Antibody Fv design against ribosomal protein bS20

The target is bS20, a protein of the small ribosomal subunit of Bacillus subtilis. The modelled binding site spans helical surfaces rich in lysine and arginine, together with a short loop.

Target sequence: PNIKSAIKRTKTNNERRVHNATIKSAMRTAIKQVEASVANNEADKAKTALTEAAKRIDKAVKTGLVHKNTAARYKSRLAKKVNGLSA

Starting Fv: VH: EVQLVQSGAEVKKPGESLKISCKGSGYIFLDDGIGWVRQMPGKGLEWMGMIYPLDSDTRYSPSFQGQVTISADKSITTAYLQWSSLKASDTAMYYCARKNDSSNKYAFDPWGQGTLVTVSS VL: DIVMTQTPLSSPVTLGQPASISCRSSQSLVDSDGYTYLSWLQQRPGQPPRLLIYKVSNRFSGVPDRFSGSGAGTDFTLKISRVEAEDVGVYYCMQLTEDPPTFGGGTKVEIK

Here is the predicted structure of the unmutated complex.
């Protein structure tokens, strides 16, 4: 019957859920790292963190976990904070 | 289960300050926005503004800009709506709602139970 | 802001009969990604709003299949195929395509 298929679908769904949670967690961590670097007035670290955050945000959009408008909002705000250090 | 639990009803006088709360549980608070909605007695729903807890970005409807303050405390997964000086016209039910920011849903769910604010006049 | 207009304001319905609620937006709700971010909310007497339908026609988890949404562009409809006593309340459409989010004025469904 379909019991074996149901078990397989359950495992695949769980693996996708864990993978998606990892993508979102990496995005959150990258955003926090930009903010921490800006708060510590560490311009070089902030620029490096911004590049990594943009990458993680873009991956979250590509996978459908974050809406493109939300992503654009994060990127714009982070860039402004980092640029404020370099002035 | 994703839940938003709001602080209890308030009876206040004009000119008093007030801060009401909305505590989220059952989801990662930093992942989604929290919006605030006013419902005046016998009236429809009005979007007041929202906060995105991860970066503390706060947006206001033009009608409510300067009238209230929206904030959040990440450590206790709680969003706030605050008045510095209440008016009788602030008498209403106030709801918080989670904005699911995923492309799959992109909708407000769940909603808090509401906080009735009565300003004596 | 996008203005959302609902009709009728009140819809008294005999139990077991259909109800149909219309929502019209002042501009297209189709986003640049091709999706339409139109939701329907239900507010039962004395209760908070709850999500019924998102993205025009997707029923939210736990919503009975007698609720269906349809429409495109600027014109949208919520239908209740057979109204039950628990369906009494006010129904709102809501758009999230453009900031700020905006609501329709509401439609009261009541039993006559």
């Amino acid at each position: 019957p379909n019991i074996k298929s149901a078990i397989k679908r359950t495992k695949t769904n769980n693996e996708r859920r864990v993978h998606n949670a990892t993508i979102k967690s990496a995005m959150r961590t990258a955003i926090k790292q930009v903010e921490a670097s800006v708060a510590n007035n560490e311009a070089d670290k902030a620029k490096t963190a911004l590049t990594e955050a943009a990458k993680r945000i873009d991956k979250a959009v590509k996978t459908g976990l974050v809406h493109k408008n939300t992503a654009a909002r994060y990127k714009s705000r982070l860039a402004k904070k980092v640029n404020g250090l370099s002035a | 289960e994703v839940q938003l639990v709001q602080s209890g009803a308030e009876v206040k006088k004009p000119g008093e300050s007030l801060k009401i709360s909305c505590k989220g549980s059952g989801y990662i608070f930093l992942d989604d926005g929290i919006g605030w909605v006013r419902q005046m007695p016998g009236k429809g729903l009005e979007w007041m503004g929202m906060i995105y807890p991860l970066d503390s970005d706060t947006r206001y409807s033009p009608s409510f800009q300067g009238q209230v303050t929206i904030s959040a405390d990440k450590s206790i997964t709680t969003a706030y709506l605050q008045w510095s000086s209440l008016k009788a016209s602030d008498t209403a039910m106030y709801y918080c709602a989670r904005k699911n920011d995923s492309s799959n849903k992109y909708a407000f769910d769940p909603w808090g139970q509401g906080t009735l604010v009565t300003v004596s006049s | 802001d996008i203005v959302m207009t609902q009709t009728p304001l009140s819809s008294p319905v005999t139990l077991g009969q259909p109800a149909s609620i219309s929502c019209r937006s002042s501009q297209s709700l189709v986003d640049s990604d091709g999706y339409t971010y139109l939701s329907w909310l239900q507010q039962r007497p004395g209760q908070p709003p709850r999500l019924l339908i998102y993205k025009v026609s997707n029923r939210f988890s736990g919503v009975p299949d007698r609720f269906s949404g349809s429409g495109a562009g600027t014109d949208f409809t919520l239908k209740i195929s057979r109204v039950e006593a628990e369906d009494v309340g006010v129904y709102y459409c809501m758009q999230l395509t453009e900031d700020p989010p905006t609501f329709g004025g509401g439609t009261k469904v009541e039993i006559k």

Residues are numbered sequentially along each chain, without an antibody numbering scheme, and binder residues are marked VH or VL. All structures and outcomes here come from computation, and none has been checked by experiment.

In the starting model, VH CDR-H1 meets target Lys24 and Arg28, while CDR-H2 reaches from target Arg28 to Arg73, Tyr74 and Arg77. VH CDR-H3 and VL CDR-L1 share the target stretch from Gly64 to Thr70. Each variant is made from the best design so far and compared with it.

1. VH Ser103 to Pro with VH Ala107 to Gly leaves predicted affinity about the same, and neither is kept. VH Pro103 gives up serine's backbone hydrogen bond to target Gly64, as proline has no amide hydrogen to donate, but spreads its packing across Gly64 to His67. VH position 107 has no lasting contact either way, and VH Asp55 loses its salt bridge to target Arg77. Gains and losses may cancel.

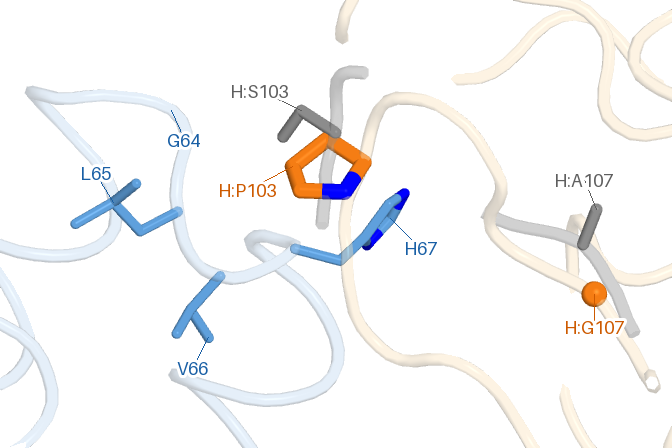
VH Ser103 to Pro and Ala107 to Gly with target Gly64 to His67, with old side chains gray, new ones orange and target residues blue. These views use one predicted model apiece and draw its polar contacts as dashes; the text goes by what most predictions agree on, which may be fewer bonds.

2. VH Ile28 to Glu with VL Asp33 to Tyr is strongly disfavored by the calculation. The original side chains rest against target Arg28 and Lys68, respectively. The variant cannot be placed reliably on the target, so its contacts offer no explanation.

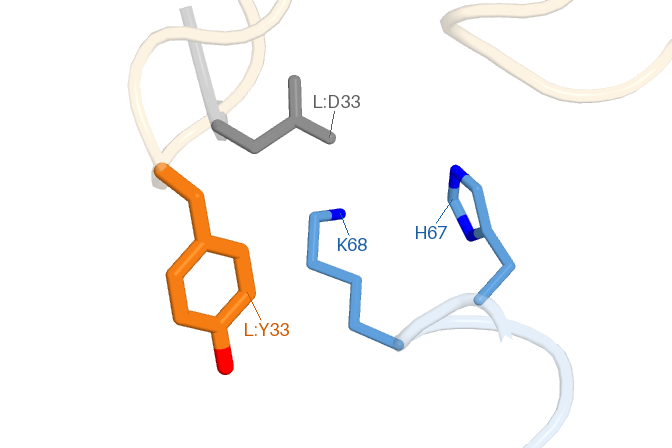
VL Asp33 to Tyr with target His67 and Lys68.

3. With VH Ser56 to Asp, VH Arg59 to Tyr and VL Asp31 to Gly, predicted affinity decreases sharply. Beforehand, VH Ser56 grazes target Arg77, VH Arg59 lies against the like-charged target Arg73, and VL Asp31 forms a salt bridge with target Lys68. Removing that bridge may contribute, but the new binding geometry is too uncertain to tell.

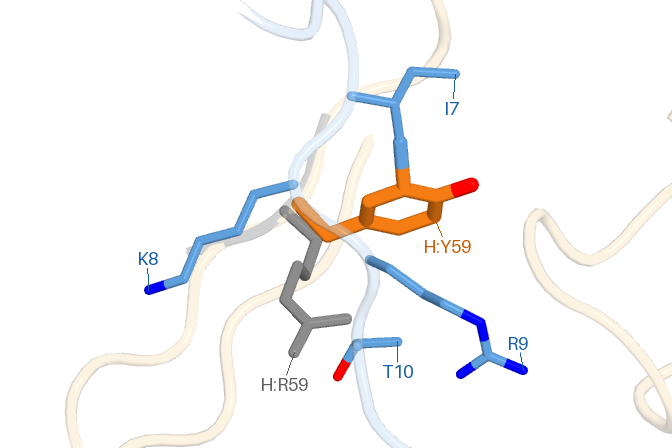
VH Arg59 to Tyr with target Ile7 to Thr10, the old binder overlaid on the new pose.

4. For VH Leu30 to Tyr, VH Asp101 to His and VH Ser103 to Arg, the predicted effect is strongly negative. The original residues contact target Arg28, His67 and Thr70, and Gly64, respectively. No dependable model of the new complex emerges. Removing an acid while adding an arginine plausibly suits this basic target poorly.

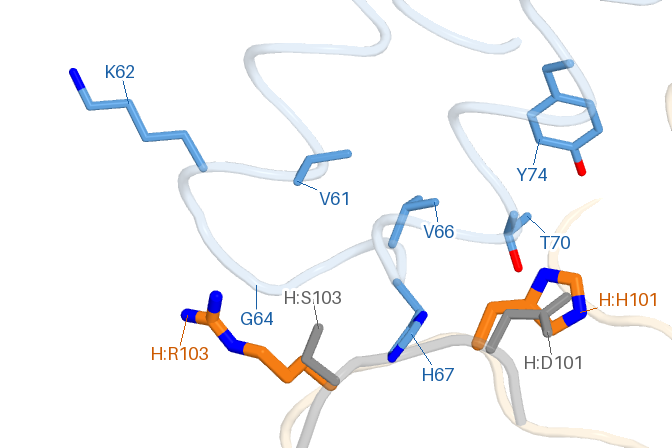
VH Asp101 to His and Ser103 to Arg with target residues including Gly64, His67 and Thr70.

5. The calculation heavily disfavors VH Asp55 to Trp with VH Asp57 to Glu. Each aspartate forms salt bridges with target Arg73 and Arg77. Tryptophan replaces a charge with bulk and glutamate extends the other acid's reach, which could disrupt this network, although the variant's placement is unresolved.

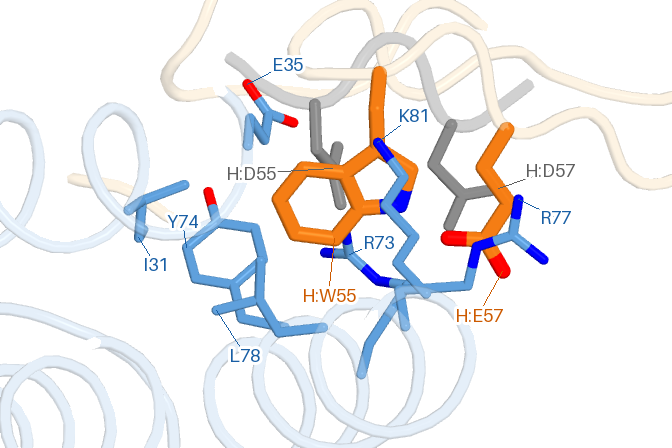
VH Asp55 to Trp and Asp57 to Glu with target residues including Arg73, Tyr74 and Arg77.

6. With VH Asn100 to Asp and VH Ser103 to Pro, predicted affinity increases, and this becomes the best design so far. Proline again trades the hydrogen bond to target Gly64 for packing along Gly64 to His67, and VL Asp31 gains a hydrogen bond to target Asn69. VH position 100 has no stable contact before or after. Since proline brings no net gain in variant 1, the added negative charge may help at a distance, but neither mutation is tested alone.

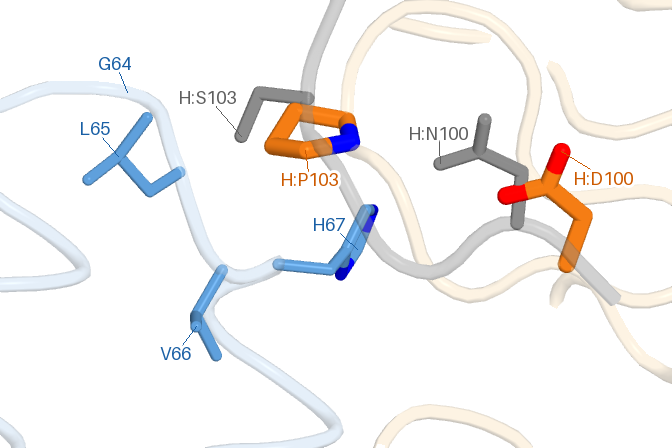
VH Ser103 to Pro and Asn100 to Asp with target Gly64 to His67.

7. VH Asp55 to Glu, VL Ser32 to Trp and VL Tyr37 to Gln have a large negative predicted effect. VH Asp55 pairs with target Arg73, while VL Ser32 and Tyr37 hydrogen-bond to target Lys68 and His67, respectively. The mutations may disturb both ends of the interface at once, but there is no trustworthy structure to confirm it.

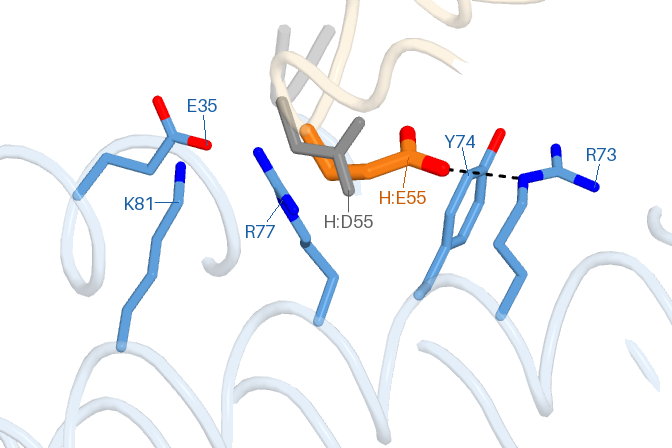
VH Asp55 to Glu with target Glu35, Arg73, Tyr74, Arg77 and Lys81.

8. For VH Ala107 to Gly with VL Leu96 to Thr, the predicted effect is neutral, and the pair is not kept. Neither position holds a contact before or after. Elsewhere, VL Asp31 and Asp33 gain hydrogen bonds to target His67, perhaps offset by lost packing on target Arg28 and Leu65.

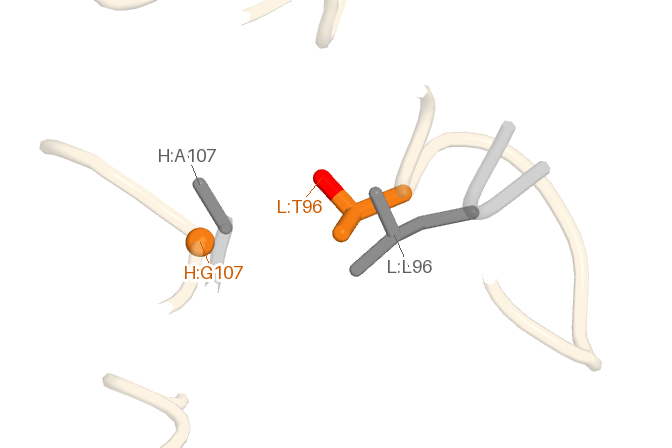
VH Ala107 to Gly and VL Leu96 to Thr, with no target residue near enough to draw.

9. VL Val30 to Leu with VL Leu96 to Thr is neither favored nor disfavored, so the best design so far stands. Old and new side chains alike lack persistent target contacts. The hydrogen bonds from VL Asp31 and Asp33 to target His67 appear again, while VL Asp31 releases target Asn69 and VH Leu30 loses its packing against target Arg28.

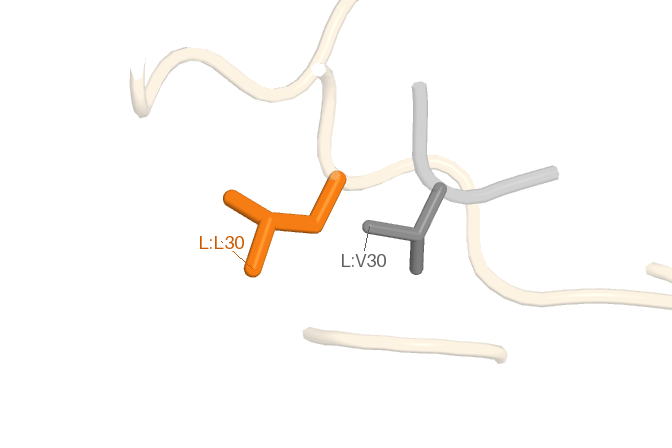
VL Val30 to Leu, with no target residue within drawing range.

10. With VH Asn104 to Asp, VH Lys105 to Leu and VL Leu96 to Thr, predicted affinity increases slightly, and all three are carried forward. None of the old residues engages the target steadily, and of the new ones only VH Asp104 brushes it, at Gly64. Direct contacts explain little. Adding an acid and removing a lysine may make CDR-H3 a better electrostatic match for the target.

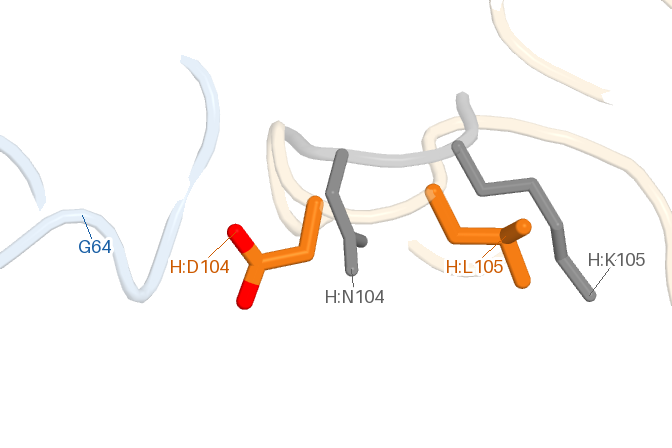
VH Asn104 to Asp and Lys105 to Leu with target Gly64.

11. VH Leu30 to Ile, VH Pro103 to Val and VL Asp33 to Gln leave predicted affinity essentially unchanged and are not retained. VH Ile30 sits more firmly against target Arg28. VH Val103 restores the backbone hydrogen bond to target Gly64 but gives up packing on Val66. VL Gln33 exchanges a hydrogen bond to target His67 for contact with Lys68, which loses its salt bridge to VL Asp31. These trades appear to balance.

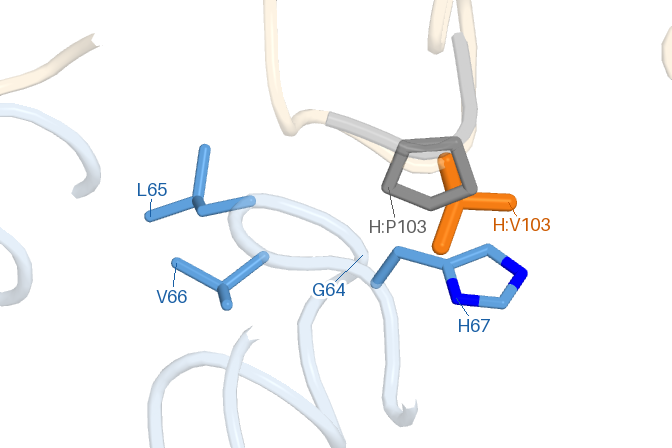
VH Pro103 to Val with target Gly64 to His67.

12. VH Asp31 to Gln, VH Leu54 to Trp and VH Pro103 to Asn are strongly disfavored by the calculation. VH Asp31 forms salt bridges with target Lys24 and Arg28, VH Leu54 nestles among target Arg28, Ile31, Lys32 and Tyr74, and VH Pro103 lies along the target loop. Lost charge pairing and crowding are possible causes, though the variant has no reliable binding mode to inspect.

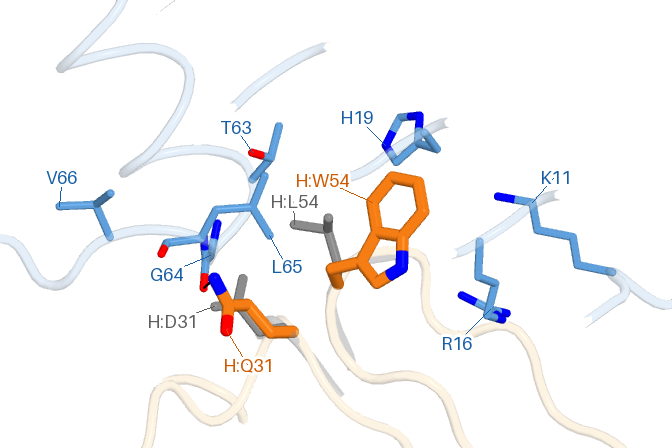
VH Asp31 to Gln and Leu54 to Trp with target residues including Arg16, His19 and Leu65, the old binder overlaid on the new pose.

13. For VH Ile28 to Asp, VH Asp101 to Leu and VL Asp33 to Gly, the predicted effect is about neutral, and none is kept. VH Asp28 adds a salt bridge to target Arg28. VH Leu101 loses the hydrogen bond to target Thr70 but still packs there and keeps the backbone bond to His67. VL Gly33 drops the hydrogen bond to target His67, and VH Asp55 loses its polar links to target Arg77. The new bridge may compensate for these losses.

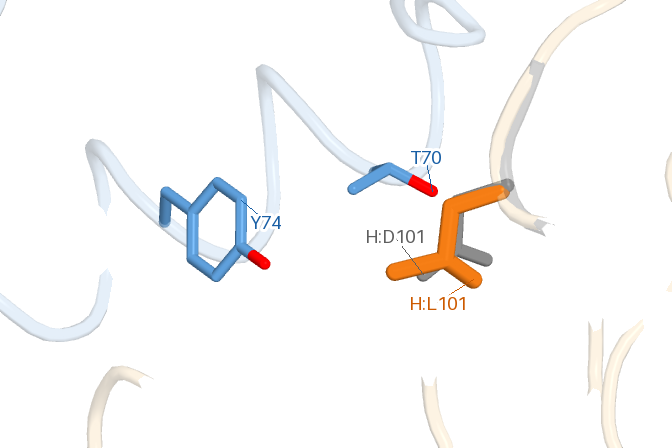
VH Asp101 to Leu with target Thr70 and Tyr74.

14. With VH Asp55 to Gln, VH Pro103 to Ser and VL Ser32 to Glu, predicted affinity decreases greatly. The replaced residues pair with target Arg73 and Arg77, cover the target loop, and hydrogen-bond to target Lys68, respectively. Neutral glutamine cannot form salt bridges, a plausible cost, but the new contacts cannot be assigned with confidence.

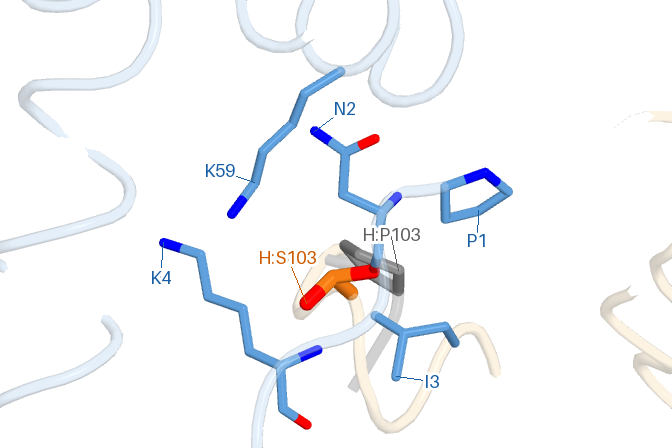
VH Pro103 to Ser with target Pro1 to Lys4 and Lys59, the old binder overlaid on the new pose.

15. VH Pro103 to Ser, VH Asp104 to Gln and VL Thr97 to Gln have a strongly negative predicted effect. Proline rests on target Gly64, Val66 and His67, whereas the other two only skim target Gly64 and Asn69. The variant's position on the target is uncertain. Losing loop packing and an acid together may matter, since the starting design accommodates serine at VH position 103.

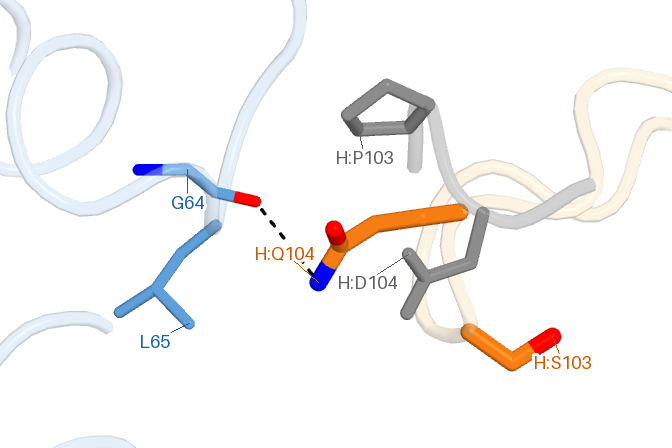
VH Pro103 to Ser and Asp104 to Gln with target Gly64 and Leu65, the old binder overlaid on the new pose.

16. VH Ala107 to Gly with VL Val30 to Leu is favored by the calculation, and both are kept. Neither position contacts the target steadily before or after, and the only gain is VH Asp31 packing against target Lys24. Each mutation appears earlier in neutral variants, so the benefit may depend on their pairing or on the surrounding sequence, perhaps through loop shape.

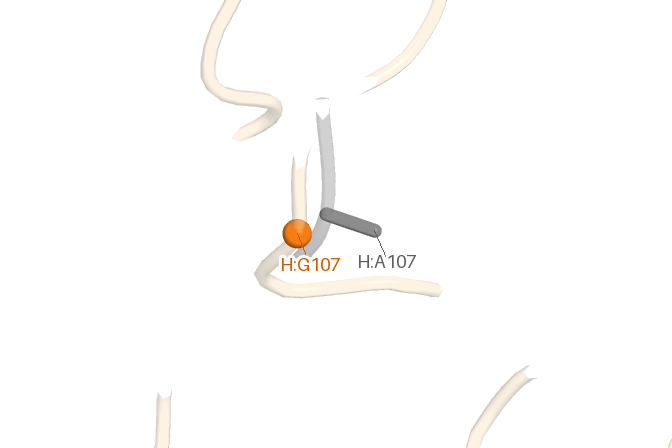
VH Ala107 to Gly, with no target residue close enough to show.

Variant 16 is the best design overall. It carries VH Asn100 to Asp, Ser103 to Pro, Asn104 to Asp, Lys105 to Leu and Ala107 to Gly, plus VL Val30 to Leu and Leu96 to Thr. The calculation favors it greatly over the start, with moderate confidence in the modelled interface.

Final Fv: VH: EVQLVQSGAEVKKPGESLKISCKGSGYIFLDDGIGWVRQMPGKGLEWMGMIYPLDSDTRYSPSFQGQVTISADKSITTAYLQWSSLKASDTAMYYCARKDDSPDLYGFDPWGQGTLVTVSS VL: DIVMTQTPLSSPVTLGQPASISCRSSQSLLDSDGYTYLSWLQQRPGQPPRLLIYKVSNRFSGVPDRFSGSGAGTDFTLKISRVEAEDVGVYYCMQTTEDPPTFGGGTKVEIK

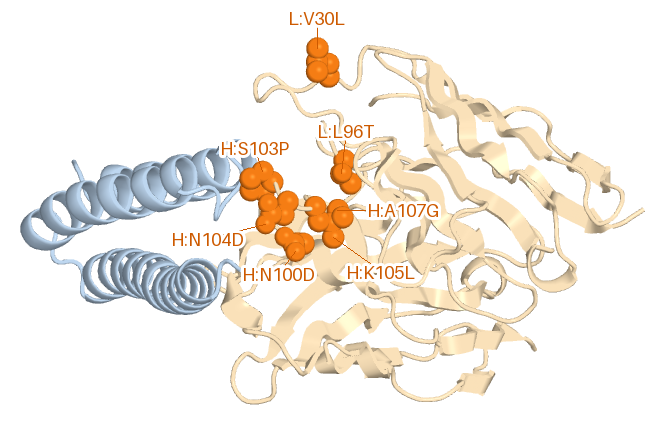
The final complex, with the target pale blue, the binder pale orange and side chains that differ from the start as orange spheres.

The predictions favor a binder that meets this target's basic helices with short acidic side chains: VH Asp31 at target Lys24 and Arg28, and VH Asp55 and Asp57 at target Arg73 and Arg77. Between them, the aliphatic VH Leu54 covers target Ile31 and Tyr74. At target His67, VH position 101 supplies a backbone hydrogen bond with either aspartate or leucine, and VH Tyr106 and VL Tyr37 add aromatic packing. The small polar VL Asp31 and Ser32 hold target Lys68. A compact nonpolar residue, proline or valine, appears to suit VH position 103 against the target loop.

The predicted gains come from variants that mostly alter residues outside direct contact, including those that make CDR-H3 more negative. The calculations argue against replacing VH Asp55, even with glutamate, against introducing large aromatics at existing contacts, and against moving VH position 103 to a polar or basic residue. All of those mutations occur alongside others, so each warning is an inference from combinations.